Our target is a FlgN family protein from Geovibrionaceae.

Target sequence: MELVKDLIDILKSQEKLYQEMKHILECETECVVTWDANKTIELVKKKDTLAYKEKILDEAFRTGLKKIEKELGVEKLRVQDVPEEFAGEYHSELTEIRLKLITVVKEVARLNDSLKILYKTNMSLIEGVFGRLGLAGKNTYGINKGYGKGKTSTISKTG

Starting binder sequence: SMLSVMFKVWVELLFLIAKNGPEVKPEVEEIVEMAKDALDEPDDDEAEKKLEKILEKIKKKSQ

Backbone model:
């Protein structure tokens, strides 16, 4: 019962951390969409701090879950697998915080996936803008796809 | 994480462009190709390593 309370406290700390991560990723998304690099130093520091805290909380969670595994005599226990009899008066609270955490973790995962696509798109946009700038002044070349990599002069081909 | 490093790469690339203008076109094109390759890397640890190399490259060219 005390082990379940300790696990709930860890899960609540994780949920609060993931809410902060969600907010930071939303700010990052805004910076990337608007191409605003000036707000970025504080965001980098905040992301580094949250990554460190997340690592610590994940280890605390795994340790807390392993203590319950030993008490129950099971392996690979999931939070949803904690028996109601074992959780006692904490069962409802455990279920509630688990669902809250799952929700925000999914939101963070969605923001991460969206950011990966956005970075890839922005790299292509930078490439396109510099291609057009190069047309104005310098070593511009074909506009067709199928042009190889510019780093090695061995890749100029279509055939 | 690889996305945390990617954010740093994006920021440093923008500063490189702003500071130097069109003269850095070859460097920017190289960096963009390297970043796109890293973003296509399915192993996040390897993607992160690739991005760290890019970040060092940008910082060196900013000198």
């Amino acid at each position: 019962m005390e082990l379940v309370k300790d696990l709930i406290d860890i899960l609540k700390s994780q949920e609060k951390l993931y809410q902060e991560m969600k907010h930071i990723l939303e700010c990052e998304t805004e910076c990337v969409v608007t191409w605003d690099a000036n707000k970025t130093i504080e965001l980098v520091k905040k992301k580094d701090t949250l990554a460190y805290k997340e690592k610590i909380l994940d280890e605390a969670f795994r340790t807390g879950l392993k203590k319950i595994e030993k008490e129950l005599g099971v392996e690979k226990l999931r939070v949803q697998d904690v028996p109601e009899e074992f959780a006692g008066e904490y069962h409802s609270e455990l279920t509630e915080i688990r669902l809250k955490l799952i929700t925000v973790v999914k939101e963070v995962a969605r923001l991460n996936d969206s950011l990966k696509i956005l970075y890839k798109t922005n790299m292509s946009l930078i490439e396109g803008v510099f291609g057009r700038l190069g047309l104005a002044g310098k070593n511009t070349y074909g506009i067709n796809k199928g042009y190889g990599k510019g780093k090695t002069s061995t890749i100029s081909k279509t055939g | 994480s690889m996305l945390s490093v990617m954010f740093k790469v994006w920021v440093e690339l923008l500063f490189l462009i702003a500071k130097n203008g069109p003269e850095v076109k070859p460097e920017v094109e190289e960096i963009v190709e390297m970043a796109k390759d890293a973003l296509d890397e399915p192993d996040d640890d390897e993607a992160e390593k690739k991005l760290e190399k890019i970040l060092e490259k940008i910082k060196k060219k900013s000198q």

Every structure here is computed rather than measured, and so is the effect of each swap, which we infer from a model's assessment of the interface.

## Trial 1: M2Q

Binding after M2Q is predicted to be far worse than with the starting design, our first incumbent. M2, at the beginning of the binder's first helix, only grazes the target's K116, yet with polar glutamine there the model cannot place the binder reliably. So faint a contact doesn't explain so large a drop.

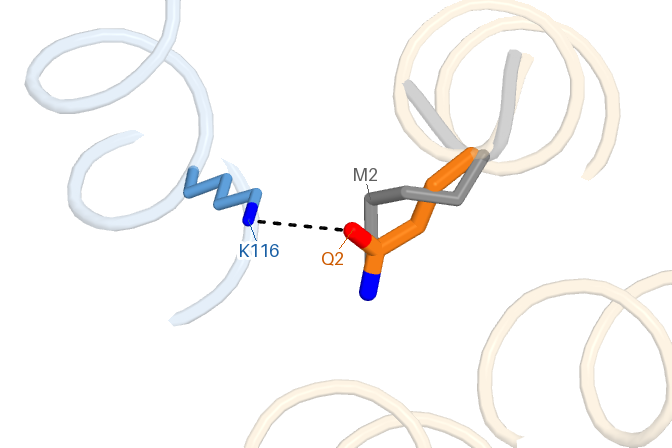
M2Q near the target's K116, with the old side chain in gray, the new one in orange and target residues in blue. Here and below, any dashes link polar atoms that lie close in one sampled model; a bond that most other predictions lack is treated as absent in the text.

## Trial 2: L3F

Given L3F, the model expects diminished binding. Next door on the first helix, leucine rests against the target's N112, K116 and Y119. Phenylalanine keeps only N112 and adds a backbone hydrogen bond to K47. Hydrogen bonds also appear from binder S4 to target D48 and binder K36 to target S124, while binder F15 leaves A37. The rigid ring may fit this spot less well.

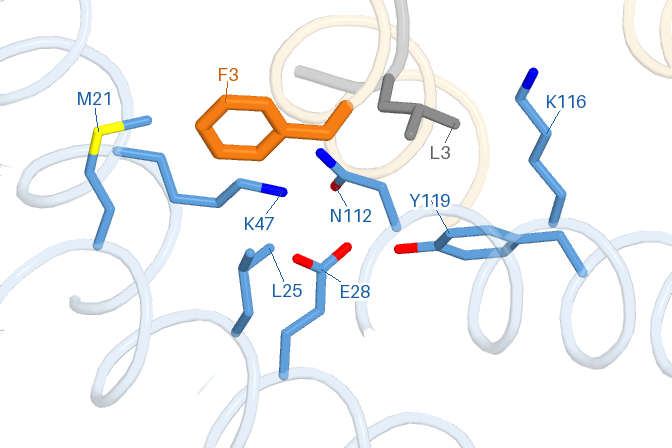
L3F among target residues including E28, K47, N112, K116 and Y119.

## Trial 3: E30R

The complex with E30R is likely looser than the incumbent's. This swap reverses a charge on the binder's second helix, but neither side chain holds a lasting contact with the target. Elsewhere, binder W10 gains the target's M123 and binder F15 loses A37. These shifts offer no clear explanation.

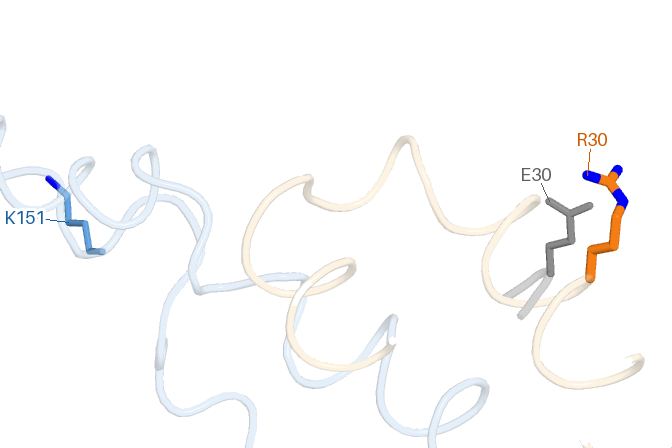
E30R, shown with the target's K151.

## Trial 4: L13R

With L13R, the binder is predicted to bind far less readily. L13, on the first helix, lies against the target's M123, a pairing of two greasy side chains. With arginine, no dependable binding arrangement emerges, plausibly because a long, charged side chain is costly to bury there.

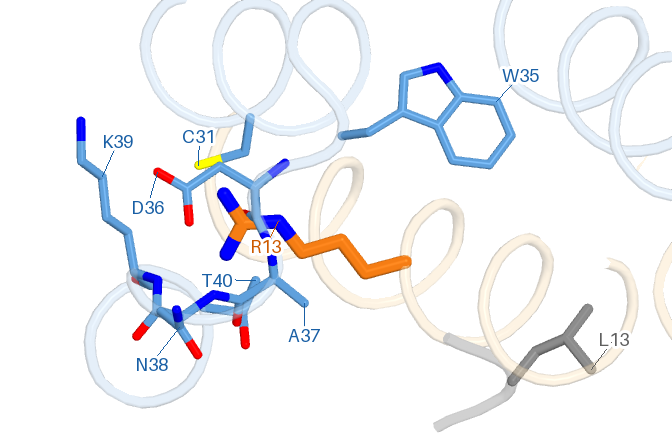
L13R laid onto the incumbent's pose, with target residues including C31, W35, A37 and T40.

## Trial 5: I17K + G21P

Predicted binding after I17K + G21P falls far below the incumbent's. I17, on the first helix, leans on the target's F130, which G21 in the following loop just brushes. The variant's position on the target is uncertain. Lysine brings a charge to a hydrophobic contact and proline restricts a flexible loop, so either could be responsible.

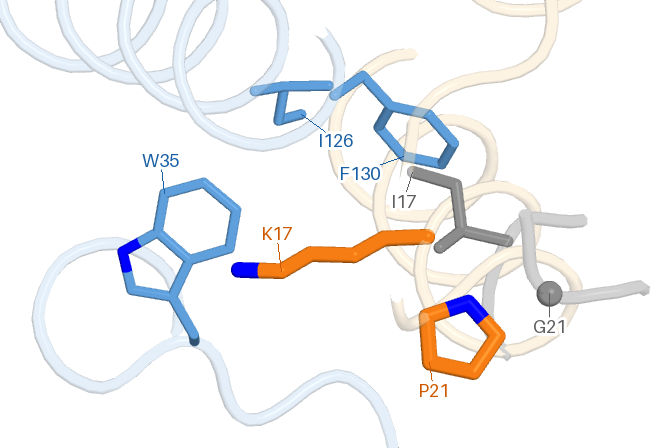
I17K + G21P laid onto the incumbent's pose, beside the target's W35, I126 and F130.

## Trial 6: L14P + E30D

Given L14P + E30D, we expect greatly diminished binding. L14 sits against W35 in a target loop, while E30 has no stable partner on the target. The model finds no convincing way to dock this variant. Proline is the natural suspect, since it breaks the backbone hydrogen bonding of a helix, but this trial doesn't isolate it.

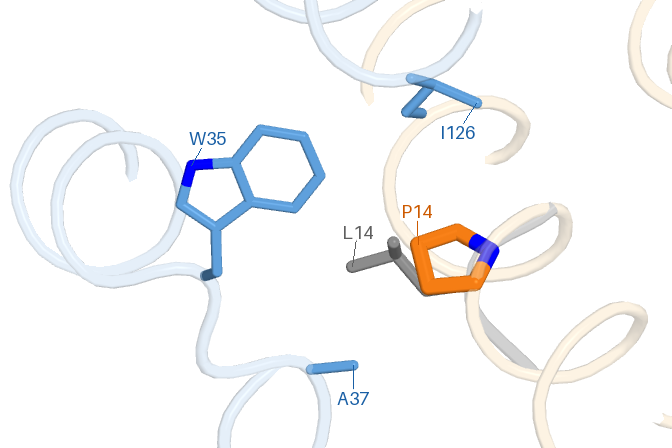
L14P laid onto the incumbent's pose, near the target's W35, A37 and I126.

## Trial 7: M6I + D40E

The complex bearing M6I + D40E is likely much looser than the incumbent's. M6, on the first helix, nestles against the target's Y119 and M123, and D40, on the second, forms a salt bridge with K120. Both swaps look mild, yet the binder's placement becomes unreliable. Isoleucine branches near the backbone and glutamate reaches farther than aspartate, so either may upset a close fit.

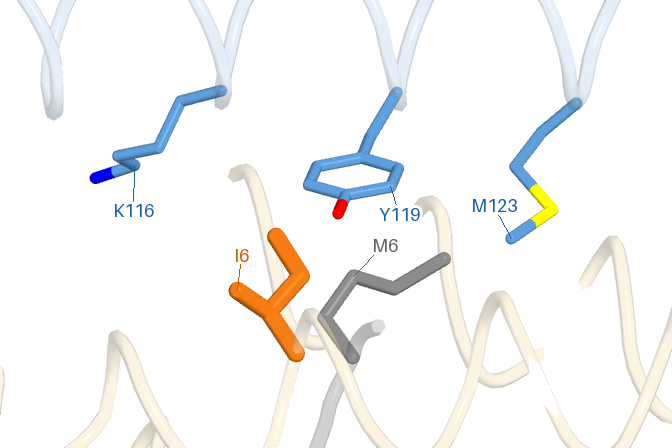
M6I with the target's K116, Y119 and M123.

## Trial 8: V11I + K25M

Carrying V11I + K25M, the binder is expected to bind less readily. Position 11, on the first helix, still meets the target's T40, and position 25, in the loop, still meets F130. Binder W10 gains M123, binder K36 hydrogen-bonds to S124, and binder D44 pairs with K116, while F15 again leaves A37. The contacts don't account for the decline.

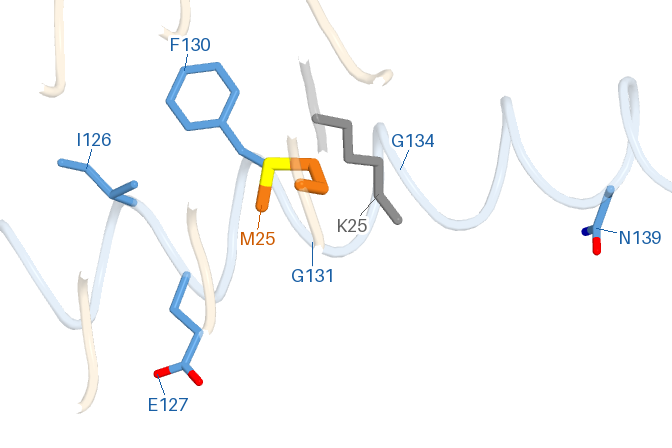
K25M among target residues including I126, E127, F130 and G134.

## Trial 9: L13Y + L39I

Binding after L13Y + L39I is modelled as far worse than the incumbent's. L13 touches the target's M123, and L39, on the second helix, lies across Y119 and K120. The model cannot settle on a bound arrangement. Tyrosine, like arginine earlier, is larger and more polar than leucine and may not fit, though isoleucine's different branching could also matter.

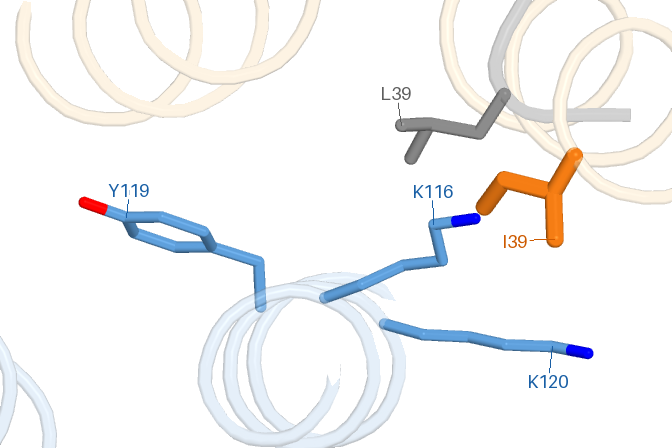
L39I with the target's K116, Y119 and K120.

## Trial 10: K25V + V28W

For K25V + V28W, the model expects sharply diminished binding. K25 in the loop and V28 on the second helix both contact the target's F130, and the variant has no trustworthy docked position. Tryptophan may be too bulky for valine's space, or valine too short to replace lysine's long stem.

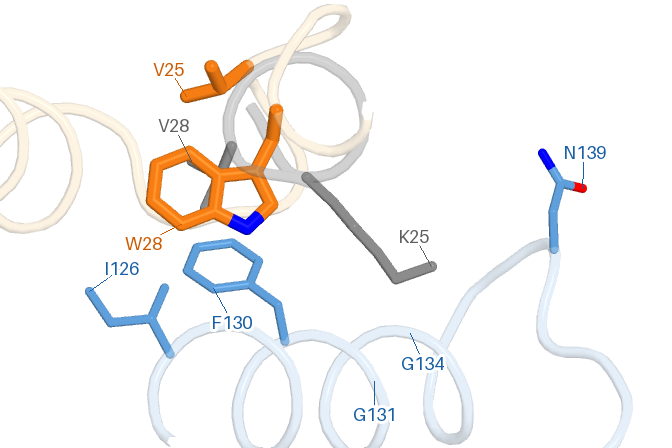
K25V + V28W laid onto the incumbent's pose, near target residues including I126, F130 and G131.

## Trial 11: E29L

The complex with E29L is likely tighter than the incumbent's. Glutamate at this second-helix position has no lasting contact, whereas leucine settles against the target's E127 and F130. Binder L39 also gains a backbone hydrogen bond to K116. We can infer a double benefit: more hydrophobic surface against F130, and one less negative charge near E127. This design becomes the incumbent.

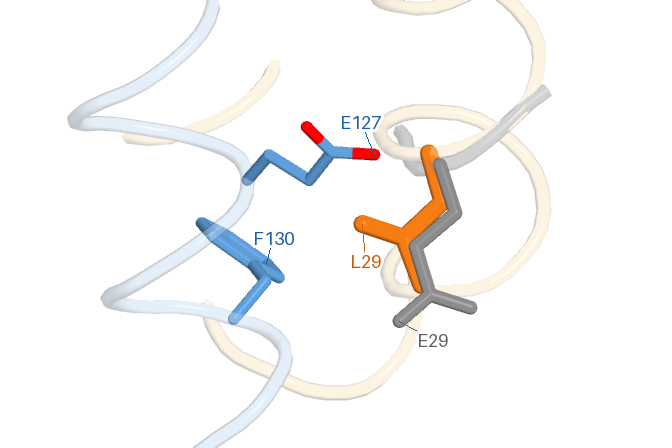
E29L beside the target's E127 and F130.

## Trial 12: L3F + K36H

Add L3F + K36H, and the binder is predicted to bind far less readily. F3 again makes a backbone hydrogen bond to the target's K47, but loses leucine's packing against N112, K116 and Y119. On the second helix, K36 touches M123 and forms a salt bridge with E127; histidine touches M123 and S124 without that bridge. Binder K25 also loses G134, and binder L39 its bond to K116. L3F was unfavorable alone in the starting design, and the missing bridge may compound that.

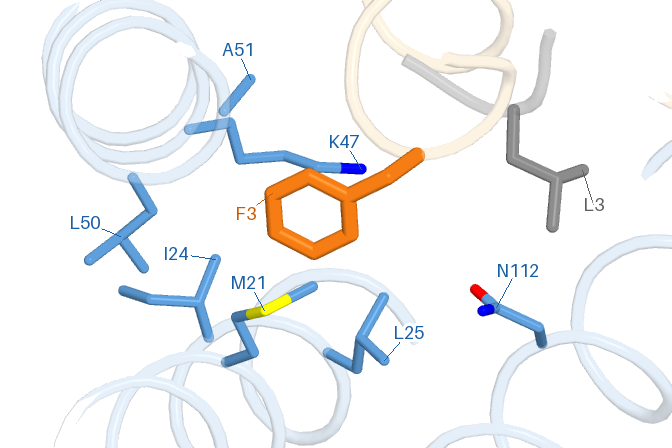
L3F among target residues including M21, L25, K47 and N112.

## Trial 13: E33R + K36L

Predicted binding after E33R + K36L is better than the incumbent's. On the second helix, E33 puts a negative charge close to the target's E127, and arginine turns that repulsion into a salt bridge. Leucine at 36 gives up lysine's bridge to E127 but stays against hydrophobic M123.

In effect, the positive partner for E127 moves one helical turn. That may be why losing K36 is tolerated here, though we can't divide the credit between the swaps. The K25 contact with G134 and the L39 bond to K116 disappear here too, so neither seems essential. Both swaps join E29L in the incumbent.

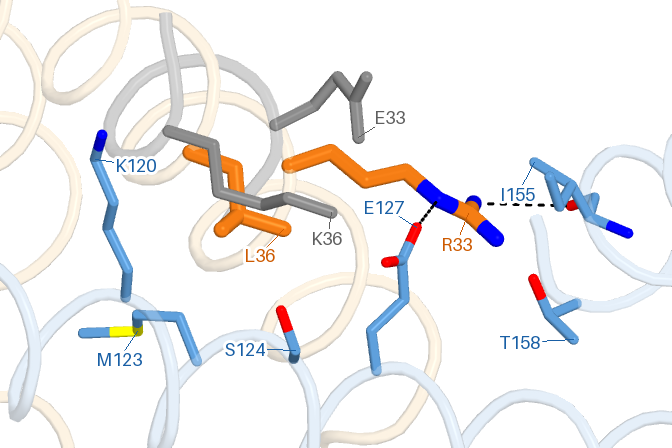
E33R + K36L with target residues including K120, M123, S124 and E127.

## Trial 14: F7L + W10Y

Given F7L + W10Y, the model expects essentially unaltered binding. Both sit on the first helix. Leucine keeps F7's contacts with the target's E28, T40, L43 and V44, losing K47. Tyrosine keeps W10's contacts with V32, Y119 and M123 and hydrogen-bonds to N122, but no longer reaches W35 or I126. Binder M6 gains M123 and binder F15 gains I41, so gains may offset losses. The incumbent stays.

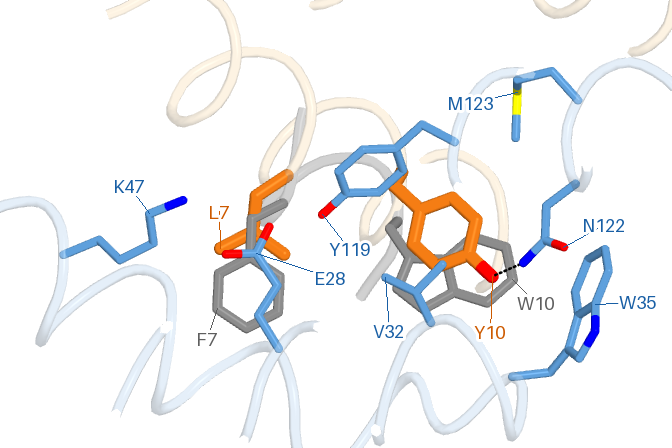
F7L + W10Y among target residues including E28, V32, W35, Y119, N122 and M123.

## Trial 15: L14A + L36N

The complex bearing L14A + L36N is likely looser than the incumbent's. Alanine still touches the target's W35, with less surface to offer. Asparagine stays against M123 and hydrogen-bonds to K120, E127 and the M123 backbone. Binder M6, F7 and V24 pick up contacts, but binder W10 loses N122, M123 and I126. The new polar bonds apparently don't repay the lost hydrophobic packing, and either swap could be the cause.

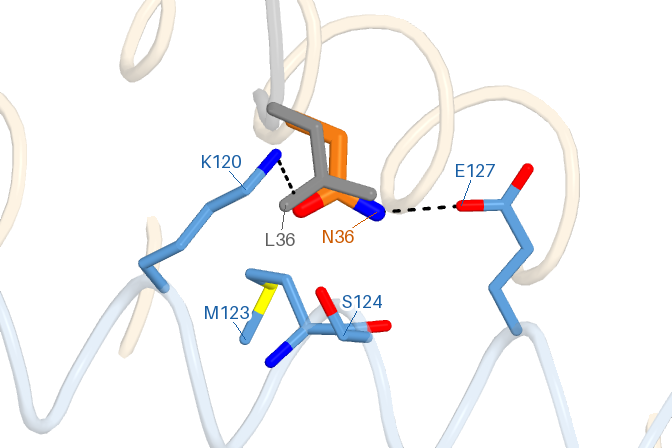
L36N with the target's K120, M123, S124 and E127.

## Trial 16: W10D

With W10D, the binder is expected to bind far less readily. Tryptophan spans the target's V32, W35, Y119, N122, M123 and I126, and with aspartate the model loses any reliable placement. A small, charged side chain presumably leaves this largely hydrophobic pocket unfilled. Tyrosine, tolerated alongside F7L, at least keeps an aromatic ring there.

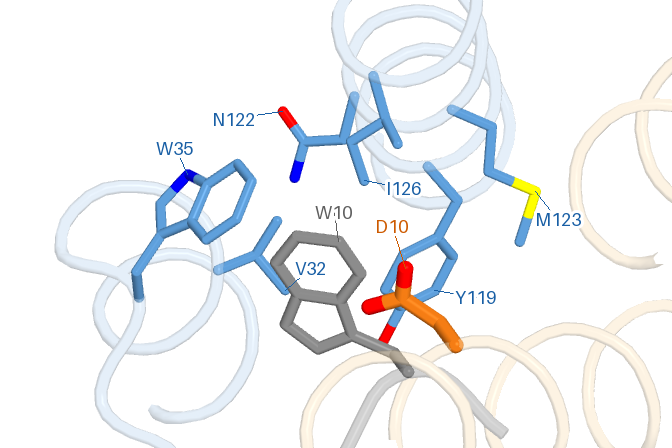
W10D laid onto the incumbent's pose, among the target's V32, W35, Y119, N122, M123 and I126.

## Trial 17: V11A + F15L

Binding after V11A + F15L is computed to be better than the incumbent's. Both first-helix side chains shrink. V11 presses on the target's T40, whereas alanine only skims T40 and I41. Leucine at 15 trades phenylalanine's contact with A37 for one with I41, and binder M6 gains M123. Less bulk may let the helix seat more comfortably, though neither swap is tested alone. Both enter the incumbent.

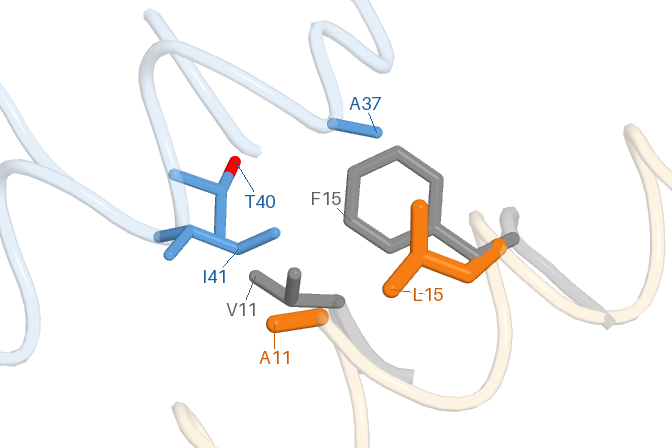
V11A + F15L beside the target's A37, T40 and I41.

## Trial 18: P26D

Given P26D, we expect diminished binding. Neither proline nor aspartate, at the start of the second helix, makes a persistent target contact, although distant binder F7 loses the target's K47. Proline may help shape the turn into this helix, but the contacts leave the result unexplained. The incumbent stays.

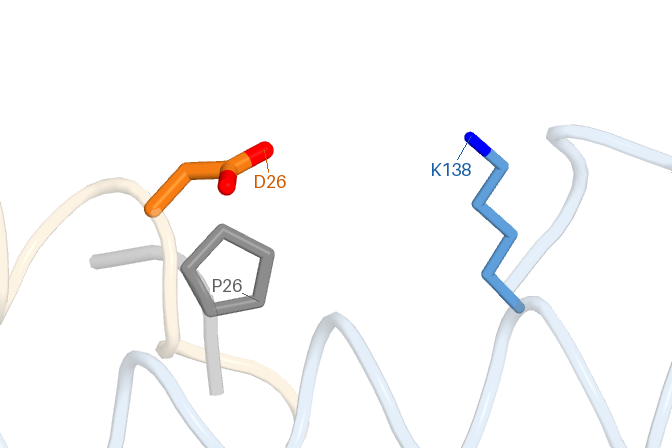
P26D, shown with the target's K138.

## What this target wants

The best design comes from trial 17 and carries V11A + F15L + E29L + E33R + K36L. It is predicted to bind far better than the starting design, with a confidently modelled interface.

Final binder sequence: SMLSVMFKVWAELLLLIAKNGPEVKPEVLEIVRMALDALDEPDDDEAEKKLEKILEKIKKKSQ

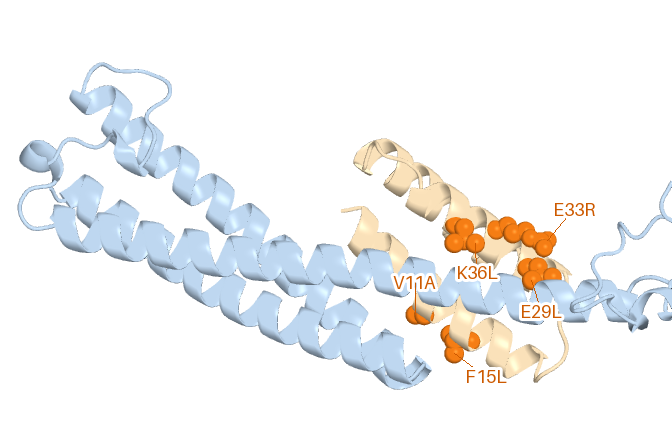
The whole final complex, with the target in pale blue, the binder in pale orange and side chains that differ from the start as orange spheres.

The predictions favor a broad hydrophobic face built from both binder helices. On the first, they favor a large aromatic at 10, between the target's W35 and Y119, and a nonpolar side chain at 7, against T40, L43 and V44. Methionine at 2 and leucine at 3 cover the target's K116, while binder M6, L13 and L14 pack around M123 and W35. Alanine at 11 with leucine at 15 suits the surface near I41.

On the second helix, they favor leucine at 29 against the target's F130, with binder V32, A35, L36 and L39 lining the stretch from Y119 to E127. Charges do best facing their opposites: binder R33 with target E127, K8 with D48, and D40 with K120.

The predictions argue against charge at binder positions 10 and 13, glutamine at 2 and phenylalanine at 3. Less firmly, since these involve paired swaps, they discourage acids near the target's E127, proline within the first helix, extra bulk at 28, and trading hydrophobic packing for hydrogen bonds. They also favor leaving P26 and E30 alone, even though neither has a steady hold on the target.